Mutating a minibinder against NudC domain-containing protein 2

The starting design is a 67-residue minibinder that lays its first strand alongside a strand of its target, NudC domain-containing protein 2.

Target: MSAPFEERSGVVPCGTPWGQGYQTLEEVFIEVQVPPGTRAQDIQCGLQSRHVALAVGGREILKGKLFDSTIADEGTWTLEDRKMVRIVLTKTKRDAANCWTSLLESEYAADPWVQDQMQRKLTLERFQKENWGLNSSSCT

Starting binder: MEKEISLQIFEDGNVLLRIDIIDGNYYLYEPPSPEPRKISKREFRRIMRRYPRAGRRLLRQLERILQ

The two are predicted to dock like this:
Amino acid sequence: MSAPFEERSGVVPCGTPWGQGYQTLEEVFIEVQVPPGTRAQDIQCGLQSRHVALAVGGREILKGKLFDSTIADEGTWTLEDRKMVRIVLTKTKRDAANCWTSLLESEYAADPWVQDQMQRKLTLERFQKENWGLNSSSCT
Amino acid sequence: MEKEISLQIFEDGNVLLRIDIIDGNYYLYEPPSPEPRKISKREFRRIMRRYPRAGRRLLRQLERILQ
């Protein structure tokens, strides 16, 4: 194996009490750890353009107004091995200037260092996308 | 291996469908029907392709989960 690379190459995760979140230019990812043995029927998940709600077995894990709007019909979630819920949302604004510095409008903000790293990553991603072929060799 | 994966697709903020994958068997739930319908893997892939963004994303996630 080559040298270890960053977990989820190309993303800057922001930790939360229940898991973590991260983003790309176009998508927001929310990963929530749930009790082992959790089943799909125990999951209540609502995904709307500007709101998210997740409860497991009636216990609210996450609920609130998203930092920015998403395309509601493209939101999805999975329950993986009965211990992690992964939510994926599609941003409506794909510009690097639209970096989500928090998951919700009023909660789960990244600290300033992580916010700066997130912004730098999105700026680079936008540059690479706009200059396809010039920087593709930097990806392993 | 005892993999159990559930996924949902939404339409206009409402649940459009859920698929449970249990030990290699696929079960489709389509509101308002309360009963699951067993489907083949081929039908599962066809359903996911009807939703080009959400379905492709889910297929990629499934590949990662099963690695």
């Amino acid at each position: 194996m080559s040298a270890p690379f960053e977990e989820r190459s190309g993303v800057v995760p922001c930790g939360t009490p229940w898991g973590q979140g991260y983003q790309t230019l176009e998508e927001v990812f929310i990963e929530v750890q749930v009790p082992p043995g959790t089943r799909a029927q125990d999951i209540q998940c609502g995904l709307q353009s500007r709101h998210v709600a997740l409860a497991v077995g009636g216990r609210e894990i996450l609920k609130g107004k998203l930092f920015d709007s998403t395309i509601a019909d493209e939101g999805t979630w999975t329950l993986e091995d009965r211990k992690m819920v992964r939510i994926v949302l599609t941003k409506t604004k794909r510009d690097a200037a639209n970096c989500w510095t928090s998951l919700l409008e009023s909660e789960y903000a990244a600290d300033p260092w992580v916010q700066d790293q997130m912004q730098r990553k999105l700026t680079l991603e936008r540059f690479q996308k706009e200059n396809w072929g010039l920087n593709s060799s930097s990806c392993t | 291996m005892e993999k159990e994966i559930s996924l949902q697709i939404f339409e206009d903020g409402n649940v459009l469908l859920r698929i449970d994958i249990i030990d290699g068997n696929y079960y489709l739930y389509e509101p308002p029907s309360p009963e699951p319908r067993k489907i083949s893997k081929r039908e599962f892939r066809r359903i996911m392709r009807r939703y080009p963004r959400a379905g492709r994303r889910l297929l990629r996630q499934l590949e990662r989960i099963l690695q």

Binder residues E4, S6 and Q8 pair through their backbones with target D81, L79 and W77, and binder F10 rests against target L47 and W77. The binder's second helix lies next to this pairing, with R53 and R57 forming salt bridges to target E74 and E27. All structures and binding changes described here come from computation, and none has been measured. Each mutant is made from the best design so far and compared with it.

If R64H is tested, it should come out level with the starting design. In the second helix, R64 sits near target R86, another positive charge. Histidine removes that pairing but makes no lasting contact, and binder I65 leaves target E80. The mutation is not kept.

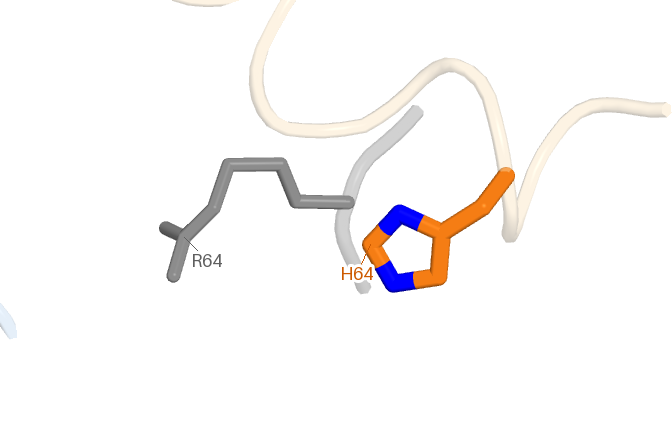
R64H, with no target residue near enough to draw; close-ups show old side chains in gray, new ones in orange and target residues in blue. Dashes in these pictures mark polar contacts in a single prediction; the text counts only contacts that most of the models share.

Introducing L7Q lowers the predicted affinity. L7, in the first strand, only grazes target W77 and T78, yet the mutant cannot be placed reliably on the target. The leucine may support the binder's own fold, and it stays.

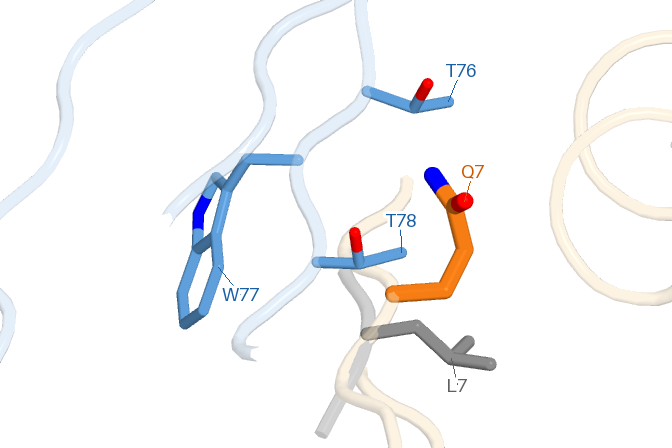
L7Q laid onto the earlier pose, near target T76, W77 and T78.

The E4M mutant's engagement with the target likely fades. Besides pairing with the target backbone, E4 forms a salt bridge with target R82, which uncharged methionine cannot do. That loss is a plausible cause, although the mutant's pose is too uncertain to show it.

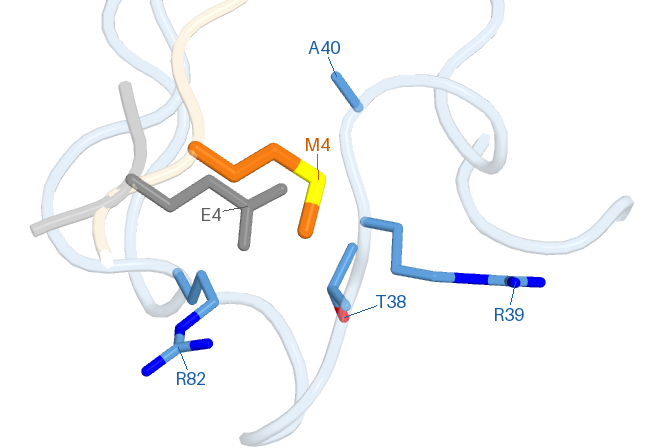
E4M with target T38, R39, A40 and R82.

The modelled grip of K3M+R60Q is looser than before. K3, just ahead of the first strand, bridges to target D81, while R60 in the second helix brushes target E27. Both mutations remove positive charge near an acidic residue, but no dependable pose emerges and their effects cannot be separated.

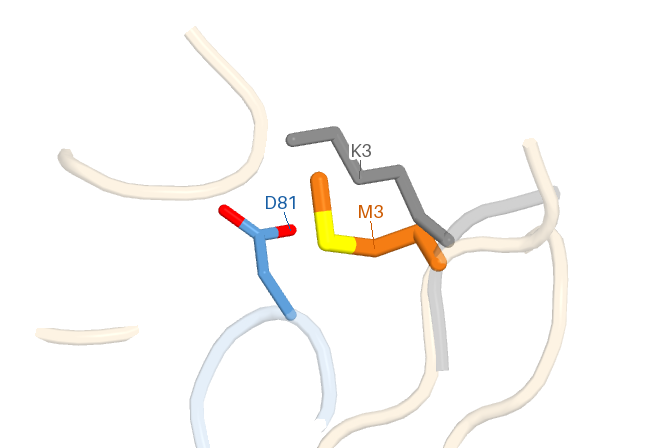
K3M beside target D81.

For K3H, predicted affinity is similar to that of the starting design. Histidine replaces the salt bridge to target D81 with a hydrogen bond, so a polar partner seems sufficient here. With no clear gain, K3 is retained.

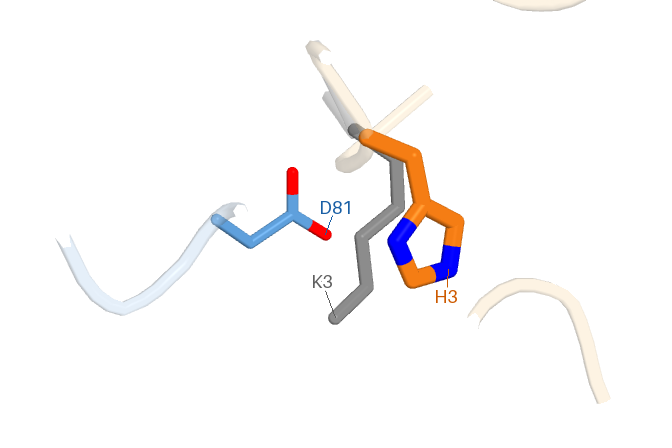
K3H beside target D81.

With R53K, the binder is expected to bind about as tightly. Lysine preserves both the packing and the salt bridge with target E74, suggesting that either long, positive side chain will serve. The starting design remains the best so far.

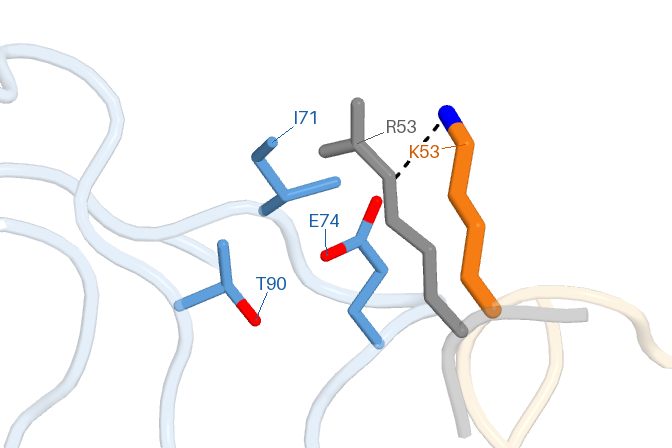
R53K with target I71, E74 and T90.

In a test, S6A+Q61R should come out ahead. Alanine keeps the backbone pairing with target L79 and adds packing against target A40 and W77. In the second helix, Q61 scarcely reaches the target, whereas arginine bridges to target E80 and lies against target R86 despite their like charges. Either mutation could contribute, and both are carried forward.

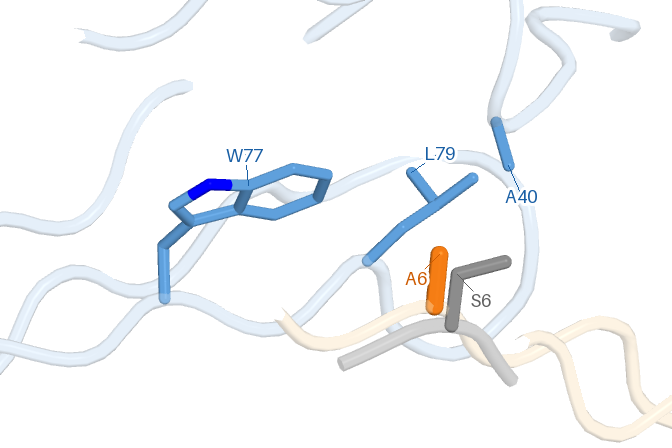
S6A with target A40, W77 and L79.

Introducing Q8E raises the predicted affinity greatly. Glutamate, like glutamine, packs against target W77 and hydrogen-bonds to it, and binder R18 now also touches that tryptophan. A charged acceptor may make a stronger hydrogen bond, but the contacts alone do not explain so large a gain. Q8E joins the best design so far.

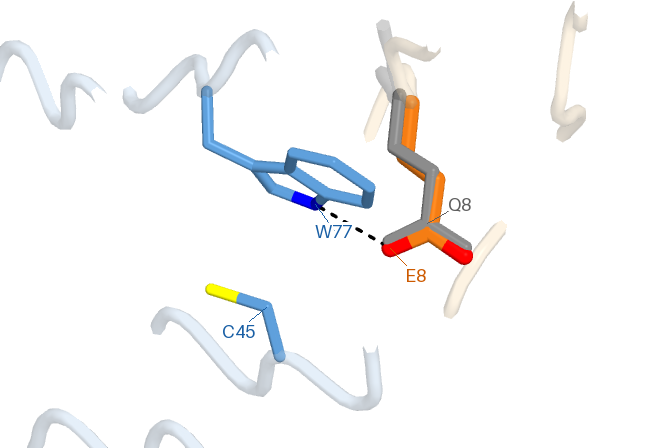
Q8E with target C45 and W77.

Engagement likely fades sharply in the I5Y+R57K mutant. Tyrosine adds packing against target E80 and D81 from a strand position that had little contact. R57 bridges to target E27, hydrogen-bonds to target T90 and the backbones of target E74 and V88, and packs against target T76 and V88. Lysine keeps only the salt bridge. That loss is the likelier cause, though the tyrosine may share the blame.

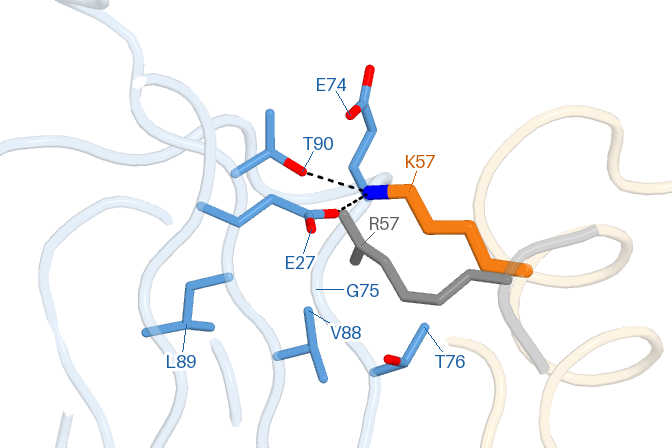
R57K with target E27, E74, G75, T76, V88, L89 and T90.

The R57M mutant's computed grip is much looser. Methionine packs against target E74 but supplies neither the charge nor the hydrogen bonds of arginine. Binder R61 picks up a salt bridge to target E27, apparently without making up the loss.

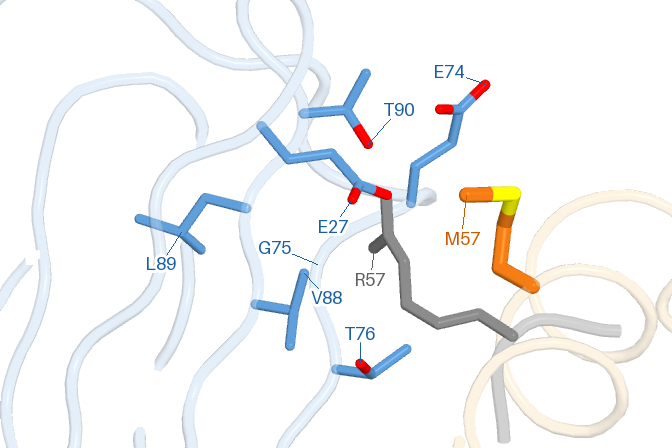
R57M with target E27, E74, G75, T76, V88, L89 and T90.

For R61Q, predicted affinity is lower than that of the best design so far. Restoring glutamine gives up the salt bridge to target E80 and the packing against target R86. This reversal isolates one half of the earlier pair and indicates that R61 helps in its own right, so the arginine stays.

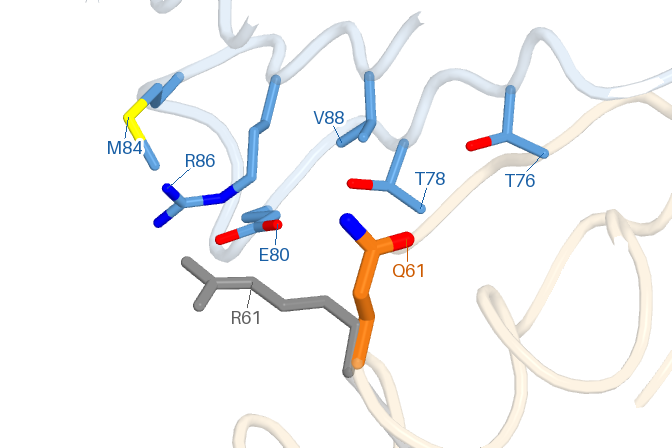
R61Q with target T76, T78, E80, M84, R86 and V88.

With E4I+D20Y, the binder is expected to bind far less tightly. In the current design, E4 bridges to target R39 and hydrogen-bonds to the backbone of target A40, while D20 in the second strand rests against that alanine. The mutant has no trustworthy pose. Losing the glutamate fits the E4M result, but the bulky tyrosine could also interfere.

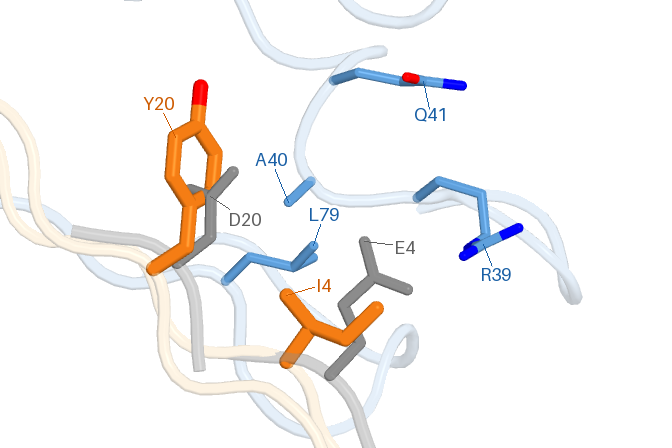
E4I+D20Y laid onto the earlier pose, near target R39, A40, Q41 and L79.

If R57H is tested, it should fall well behind the best design so far. Histidine retains only the packing against target V88. Shorter than arginine and mostly neutral, it seems unable to span the polar partners around this site.

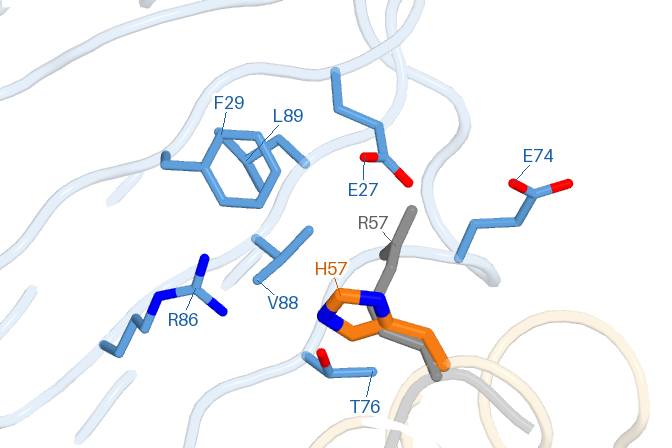
R57H with target E27, F29, E74, T76, R86, V88 and L89.

Introducing F10Y+R53Y lowers the predicted affinity steeply. Y10 keeps the phenylalanine's packing against target G46, L47 and W77 and adds hydrogen bonds to target W77 and the backbone of target C45. Y53 still touches target E74 but loses the salt bridge. That lost charge may matter, although neither tyrosine is tested alone.

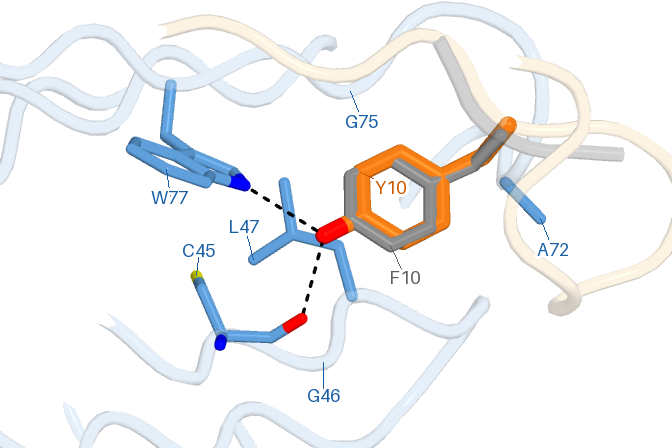
F10Y with target C45, G46, L47, A72, G75 and W77.

The F10Q mutant's engagement with the target likely intensifies. Glutamine gives up the ring's packing against target G46 and W77, still touches target L47, and hydrogen-bonds to the backbones of target C45 and L47. Its own backbone pairs with target G75, while binder E8 pairs with target W77 and binder I9 settles against target T76. A slimmer, polar side chain may let the strands close more fully. F10Q is carried forward.

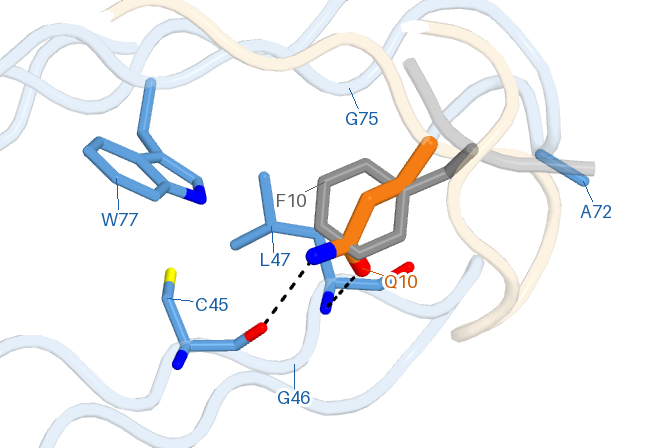
F10Q with target C45, G46, L47, A72, G75 and W77.

The modelled grip of L7V+L16Y is far looser than before. Valine gains packing against target T78, while tyrosine in the second strand loses the leucine's faint contact with target D73. Binder D12 also loses a hydrogen bond to the backbone of target S49. These small changes hardly account for the drop, and one or both mutations may disturb the binder's core.

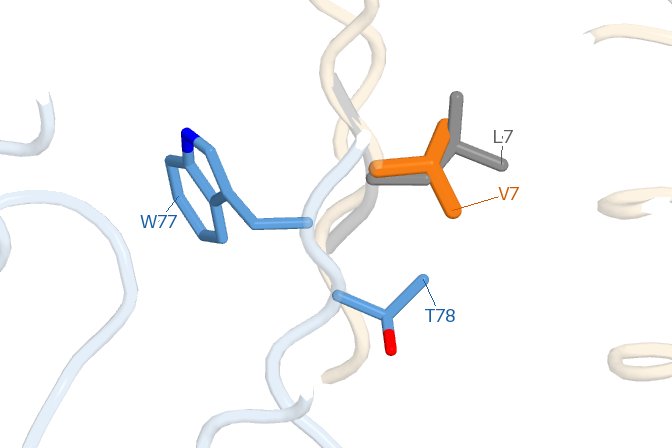
L7V with target W77 and T78.

For R57T, predicted affinity is much lower. The short threonine only skims target T76, and the arginine's salt bridge and hydrogen bonds all disappear. As with lysine, methionine and histidine, the replacement appears to lack arginine's combination of reach, charge and hydrogen-bond donors.

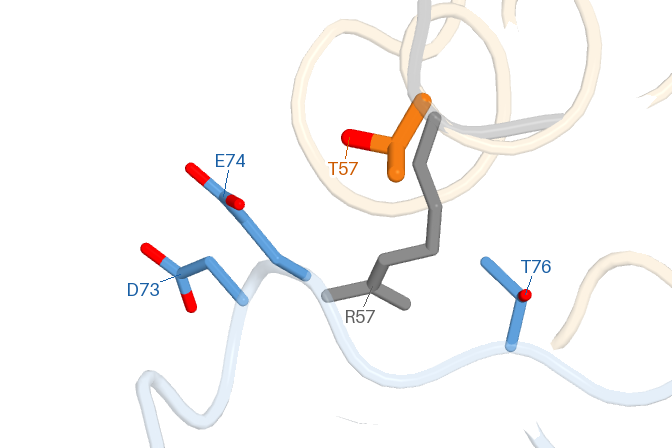
R57T, with the old binder laid onto the new pose, near target D73, E74 and T76.

The best design overall carries S6A+Q8E+F10Q+Q61R. It is predicted to bind far more tightly than the starting design, and its interface is modelled with confidence.

Final binder: MEKEIALEIQEDGNVLLRIDIIDGNYYLYEPPSPEPRKISKREFRRIMRRYPRAGRRLLRRLERILQ

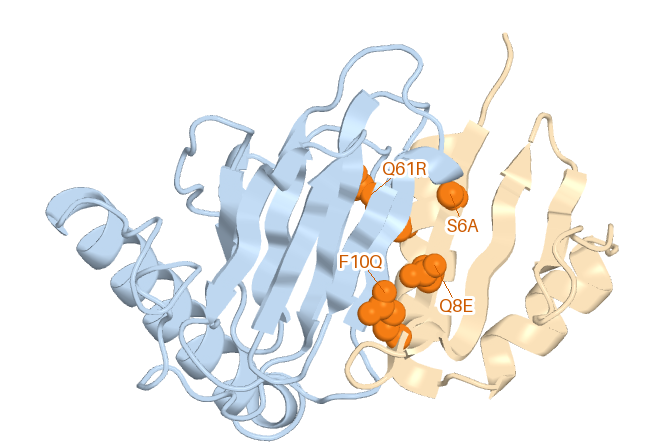
The final complex, with the target in pale blue, the binder in pale orange and the mutated side chains as orange spheres.

Against this target, the predictions favor a binder strand paired along target G75 to D81, with side chains suited to the groups on either side. Binder position 4 does best as glutamate, near target R39 and R82. Position 8 prefers glutamate against target W77, and position 10 prefers glutamine, which reaches the backbones of target C45 and L47. Alanine fits at position 6, though its separate contribution is unknown.

On the binder's second helix, the predictions favor positive side chains facing the target's glutamates. Arginine at 57 is the clearest requirement, linking target E27 with nearby backbone and threonine groups. Arginine at 61 reaches target E80, and either arginine or lysine at 53 serves target E74. Binder positions 3 and 64 tolerate histidine.

The changes to avoid, on these predictions, are replacing R57, putting a hydrophobic residue at position 4, and disturbing L7, which seems to matter despite its slight contact with the target. Every mutant that adds a tyrosine also fares poorly, but each carries a second mutation, so the case against added aromatic bulk is tentative.